Designing a minibinder for holo-[acyl-carrier-protein] synthase

The starting design is a helical minibinder of 63 residues, set against holo-[acyl-carrier-protein] synthase from the Terrabacteria group.

Target sequence: MVVAVGVDLTEVDRIAYLAERYGTRFLGRIFTAAEQELCGGDSRRLAGRFAAKEAVMKALGTGWALGVGWQDIHIGNREGGAPVVHLTGKAAEVAAARGISRWHLSLSHTATAAIAMVVAEGEDGFCGWSPDKK

Starting design: SLEDYSEEEKEQLAKVGFEPELLLFARDIGDKELEKQVISRMRKIMKNFSPRIREFYDKIINQ

The predicted pose of the binder on its target:
């Protein structure tokens, strides 16, 4: 069952500017060391992961305001290269509380923009109103 | 508490994105020009937000 969706559009130039000007001090606020290594300084890949983290935050609801850290959301890759969402810490706690057990992520980008869409899925269950009850 | 927010207010809280984190970063490194730019972006994003949500972030901005 779909619990939530999230989408984000991120300007590649903004991420590139911040990364170039402030280096690892900026990158370390947002990206895990593993994400930085996977992206290899590629601004489009960094912007894609950033958009994915934003999309996950939106799907979780009040994300940052509830204490979900940006590094609680790690965007890795499956074998074969497909992007994958991994949650830890407060992000994982919030997802569990909402009945979220699985994430689907799609990324795309141009030279200037990155977009990410996530679908948060929980186990199927019928826990609402039943039409046969009177 | 945060659970008392409406669905619209929750969307508004999330819509600010990473800007509050970047504001804190700018303050930590003493970059006043970056701080000014981030505050400007936050105010543009929040322009039509509910007063409750604007007040929440205004406290962070006005530290």
């Amino acid at each position: 069952m779909v619990v939530a969706v999230g989408v984000d559009l991120t300007e590649v130039d903004r991420i590139a500017y911040l990364a170039e000007r402030y280096g690892t001090r900026f990158l370390g606020r947002i990206f895990t060391a593993a994400e930085q290594e996977l992206c290899g300084g590629d601004s489009r890949r960094l912007a894609g992961r950033f958009a994915a983290k934003e999309a996950v935050m939106k799907a979780l609801g009040t994300g940052w305001a509830l204490g979900v850290g940006w590094q609680d959301i790690h965007i890795g890759n499956r074998e074969g290269g497909a992007p994958v969402v991994h949650l830890t810490g407060k992000a994982a706690e919030v997802a569990a509380a909402r009945g979220i057990s699985r994430w689907h992520l799609s990324l795309s980008h141009t030279a200037t923009a990155a977009i990410a869409m996530v679908v948060a899925e929980g186990e199927d269950g019928f826990c609402g109103w039943s039409p046969d009850k009177k | 508490s945060l659970e008392d927010y409406s669905e619209e207010e929750k969307e508004q809280l999330a819509k600010v994105g990473f800007e509050p984190e970047l504001l804190l970063f700018a303050r930590d490194i003493g970059d006043k020009e970056l701080e000014k730019q981030v505050i400007s972006r936050m105010r543009k994003i929040m322009k039509n937000f509910s007063p409750r949500i604007r007040e929440f972030y205004d406290k962070i901005i006005n530290q």

Every structure here is a model, and each gain, loss or unchanged result is calculated rather than measured.

The binder's second helix makes most of the contacts. Its F18 sits among target R14, L18, I30, F50 and W70, while its E19, E21 and D28 form salt bridges with target arginines. The first and fourth helices reach the target loop around W64 and A65.

What happens with K to D at binder position 10? The substitution is predicted to be damaging. The first-helix lysine only brushes target T62, and aspartate is similarly loose beside G61, T62 and R98. These faint contacts explain little, though reversing the charge may matter.

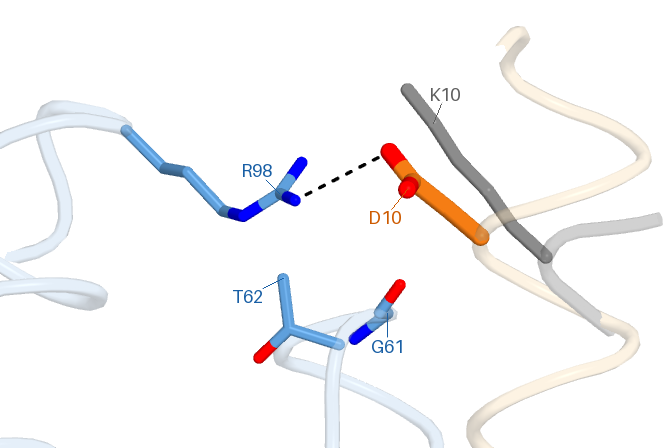
K to D at position 10 near target G61, T62 and R98, with the old side chain gray, the new one orange and target residues blue. Each close-up shows one of several predicted models, with close polar atoms joined by dashes; only those that persist from model to model count as bonds in the text.

How does E to W at position 19 fare? It is inferior by the score. Glutamate pairs with target R14, whereas tryptophan merely grazes target E54. Losing that salt bridge is a likely cost.

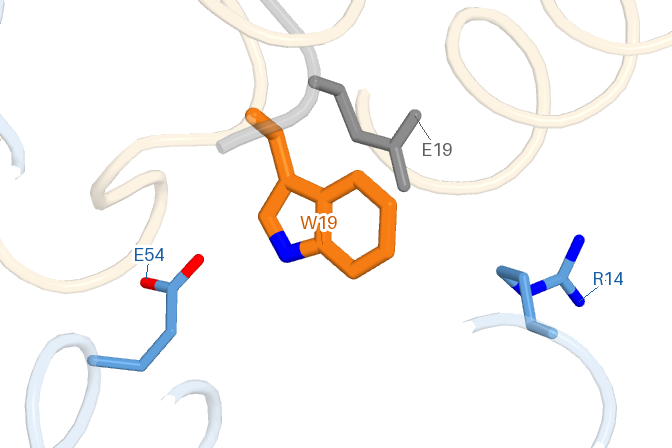
E to W at position 19, with target R14 and E54.

What follows from combining L to R at position 24, F to M at position 25 and L to E at position 34? This step is predicted to be advantageous and becomes the running best. Position 24 leaves target W64 to lie against R29, despite their like charges. Flexible methionine keeps phenylalanine's contacts with target Y22, R25 and F26, but not R29. In the third helix, glutamate hydrogen-bonds to target Y17 and Y22, where leucine only rested on Y22. Those bonds may help, but no substitution can be credited alone.

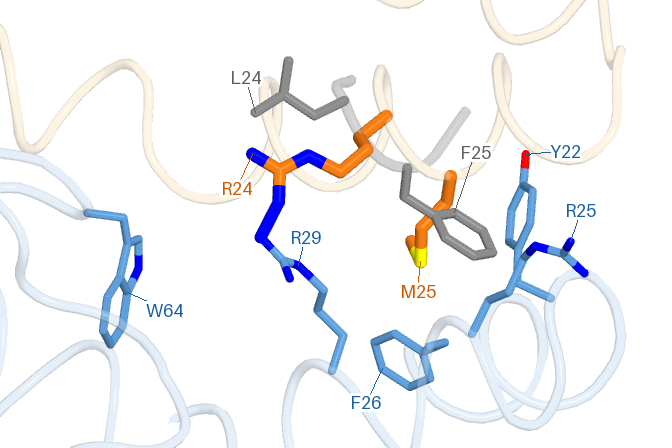
F to M at position 25 and L to R at position 24, with target Y22, R25, F26, R29 and W64.

What does F to W at position 18 do? It is predicted to be severely damaging. Both rings touch target L18, F26, I30, F50 and W70, but the binder's first helix loses contacts with target M57, G61 and T62. The larger ring may shift how the binder sits.

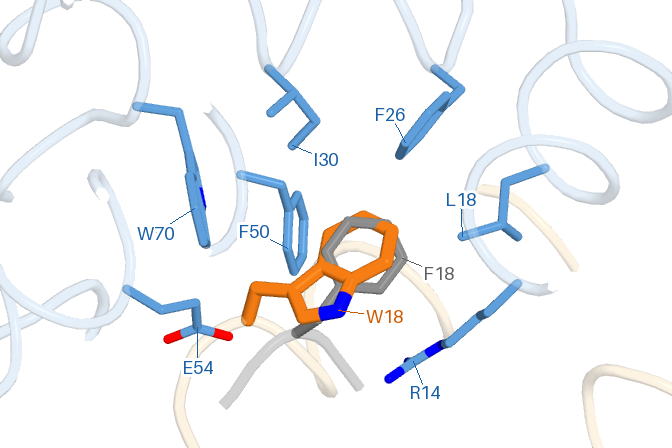
F to W at position 18, with target L18, F26, I30, F50 and W70.

How do L to E at position 2, V to Y at position 16 and R to Q at position 24 perform together? By the score, they are far inferior. Position 2, in the binder's opening loop, loses target T62, and position 16 makes no lasting contact either way. Glutamine stays against target R29 without the like charge. Lost packing may contribute, but the effects cannot be separated.

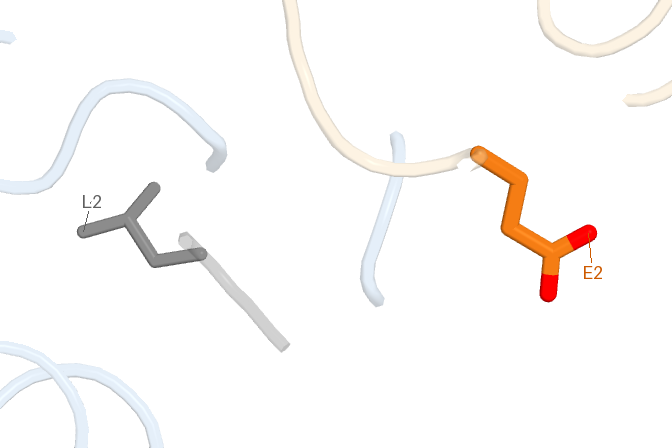
L to E at position 2, with the old binder laid onto the new pose and no target residue near enough to draw.

What comes of K to L at position 10, F to R at position 18 and E to T at position 34? The combination is predicted to be highly damaging. The original residues touch target G61, the hydrophobic pocket and the two tyrosines, respectively, but the variant cannot be placed reliably. Burying arginine in that pocket is one plausible problem.

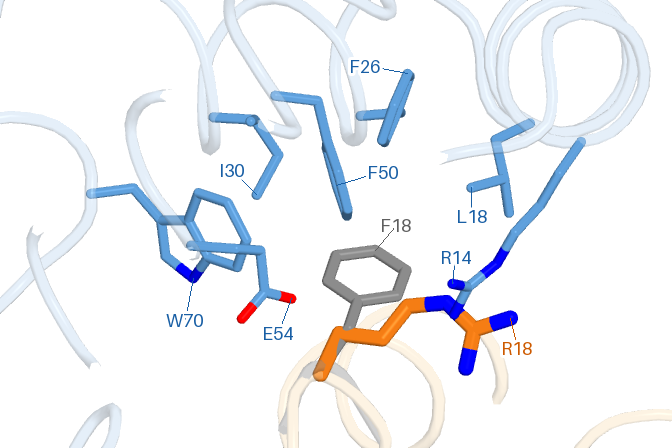
F to R at position 18, laid onto the earlier design's pose, with target L18, F26, I30, F50 and W70.

What is the effect of L to S at position 13? The variant is far inferior by the score. Leucine rests on target T62, while serine hydrogen-bonds to the backbone of target G63, and binder A14 leaves target M57. One small polar contact apparently cannot replace leucine's bulk.

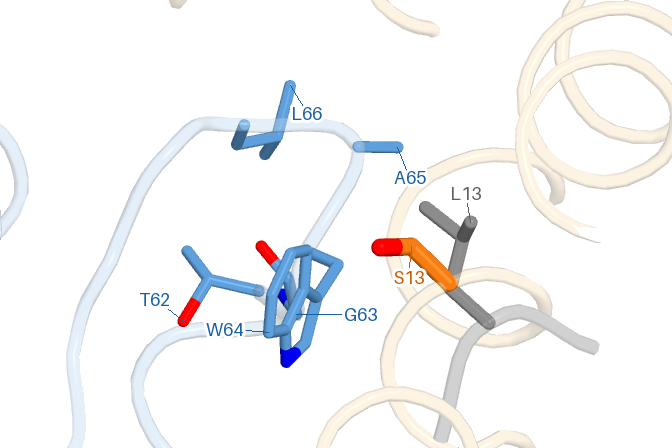
L to S at position 13, with target T62, G63, W64, A65 and L66.

How does K to R at position 10 compare? It is predicted to be tolerated, leaving the running best in place. Both residues lie against target G61, and both are long and positive, which probably makes them interchangeable.

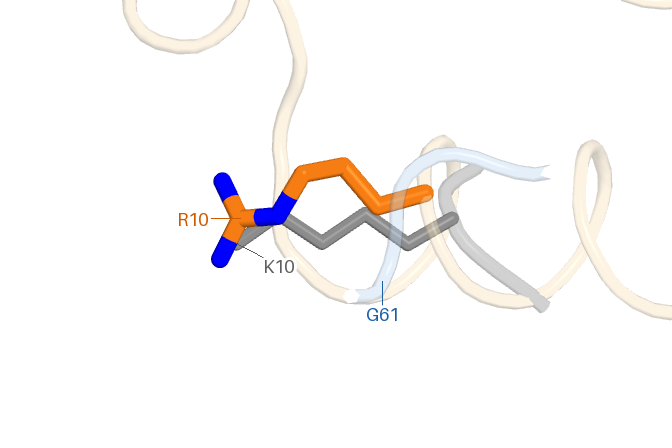
K to R at position 10, with target G61.

And K to M at position 10? This substitution is predicted to be strongly damaging. Methionine still touches target G61, but binder L2 and L13 lose target T62, and binder A14 loses target M57. Alongside the aspartate and arginine results, this suggests that positive charge matters, although no salt bridge explains why.

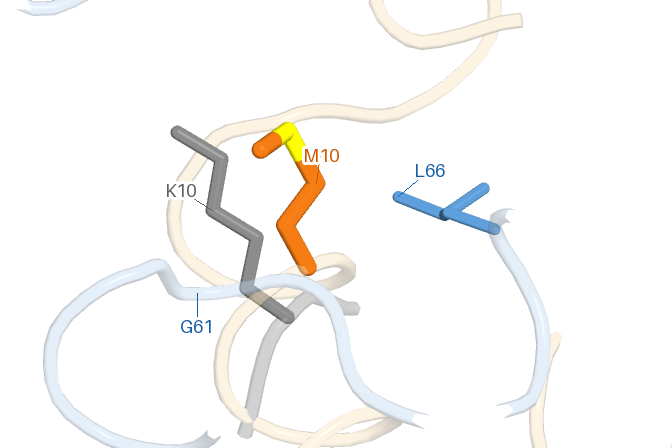
K to M at position 10, with target G61 and L66.

What happens with D to T at position 28? The score ranks it far inferior. In the running best, this second-helix aspartate lies against target R25, which threonine hardly reaches. Removing a negative charge beside arginine may be costly, and threonine also suits helices poorly.

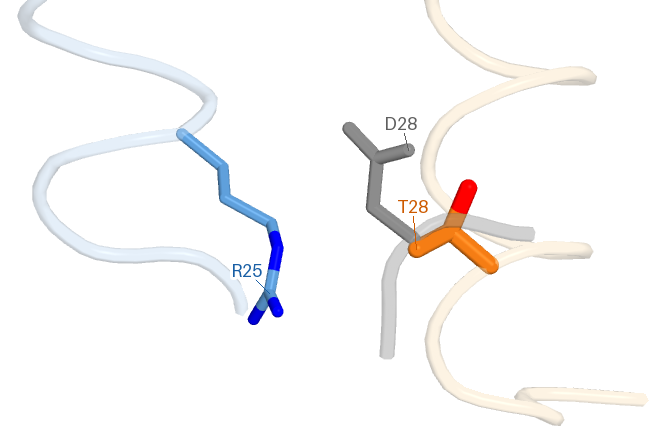
D to T at position 28, with target R25.

What results from L to W at position 2, K to Q at position 10 and M to D at position 25? Together they are predicted to be very damaging. The original residues touch target T62, G61 and the patch of Y22, R25 and F26, respectively. With no dependable model of the new complex, the lost lysine charge and an aspartate facing aromatic rings are only possible causes.

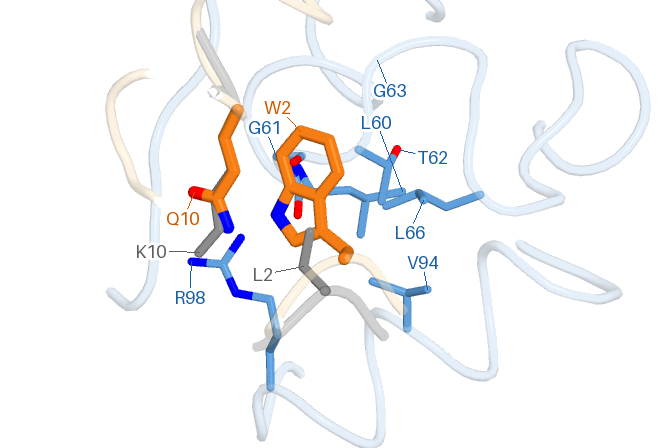
L to W at position 2 and K to Q at position 10, laid onto the earlier design's pose, with target G61, T62, L66, V94 and R98.

How does L to V at position 22 turn out? It is inferior by the score. Leucine contacts target Y22, whereas valine contacts target L18 instead. The shorter, branched side chain probably fills this hydrophobic space less well.

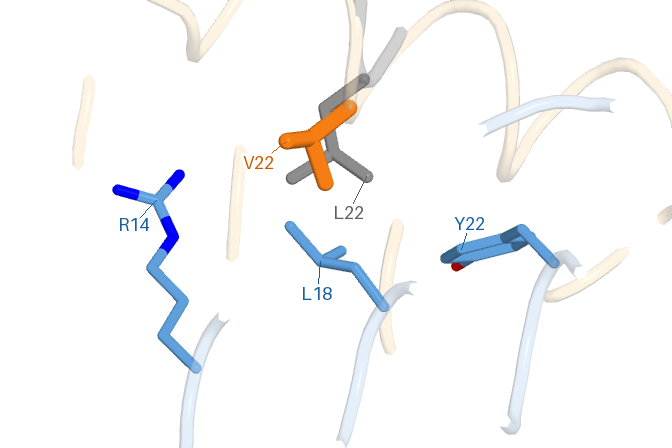
L to V at position 22, with target R14, L18 and Y22.

What about L to E at position 13, D to N at position 28 and F to W at position 56? The predicted effect is severely damaging. Glutamate gives up target T62 and only skims G63 and A65. Asparagine stays on target R25 but has no charge. In the fourth helix, tryptophan grazes target A65, where phenylalanine has no persistent contact. Either of the first two changes could contribute, but none is tested alone.

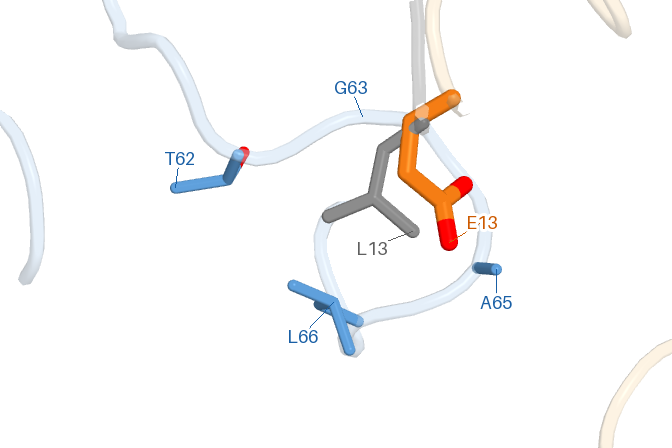
L to E at position 13, with target T62, G63, A65 and L66.

What does D to E at position 28 do? It is superior by the score and becomes the running best. Aspartate simply lies against target R25, while glutamate forms salt bridges with both R25 and R29. Its extra methylene group probably brings the charge within reach of both. Binder R24 also no longer sits close to target R29.

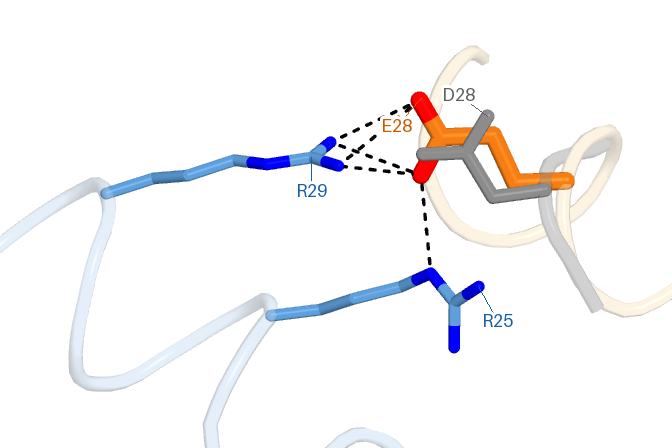
D to E at position 28, with target R25 and R29.

How do L to K at position 13, E to D at position 34 and F to Y at position 56 fare? The set is predicted to be damaging. Lysine keeps target T62 and adds G63. Aspartate retains both tyrosine hydrogen bonds but loses packing against target Y22, and the new tyrosine meets target A65 more loosely than phenylalanine does. Poorer packing may be responsible, though no single substitution can be blamed.

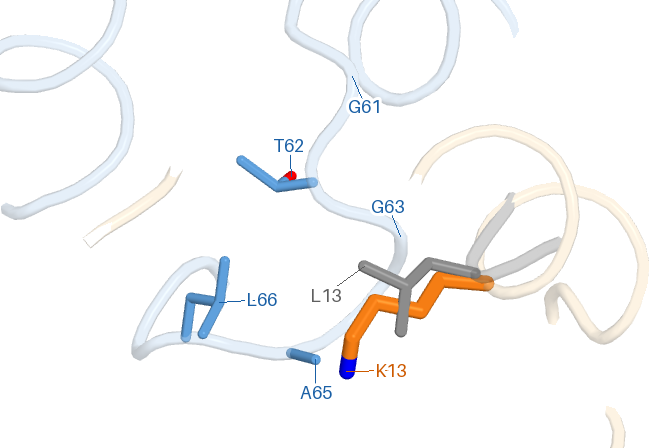
L to K at position 13, with target G61, T62, G63, A65 and L66.

What follows from F to Y at position 18? By the score, it is far inferior. Tyrosine keeps target F50 and W70 and gains a backbone hydrogen bond with E54, but loses L18, F26 and I30. The added hydroxyl seems poorly suited to this snug, nonpolar pocket.

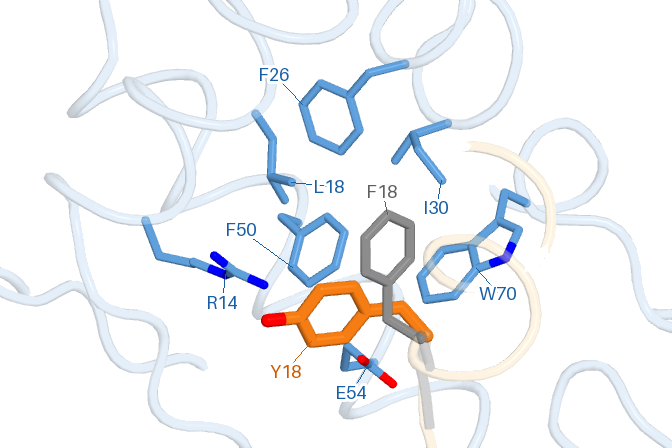
F to Y at position 18, with target L18, F26, I30, F50, E54 and W70.

The overall best design carries L to R at position 24, F to M at position 25, D to E at position 28 and L to E at position 34. It is superior to the start by the score, and its interface is predicted with confidence.

Final design: SLEDYSEEEKEQLAKVGFEPELLRMAREIGDKEEEKQVISRMRKIMKNFSPRIREFYDKIINQ

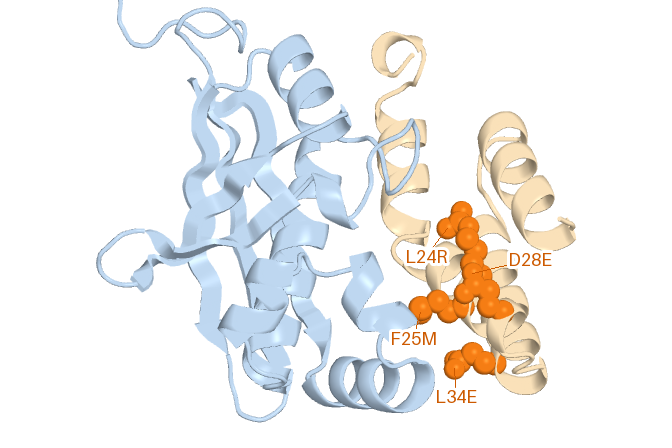
The final complex, with the target pale blue, the binder pale orange and side chains that differ from the start as orange spheres.

The predictions favor phenylalanine at binder position 18, filling the pocket of target L18, F26, I30, F50 and W70. They favor leucine at binder positions 13 and 22, against target T62 and Y22, and lysine or arginine at position 10. Glutamate suits binder position 19, facing target R14, and position 28, reaching target R25 and R29. Binder M25 on the aromatic patch and E34 at the target tyrosines also belong to the favored interface, though their support comes only from combined substitutions.

The models argue against enlarging the ring at position 18 or making it polar, shrinking the leucines at 13 and 22, and removing the charges at 10, 19 and 28.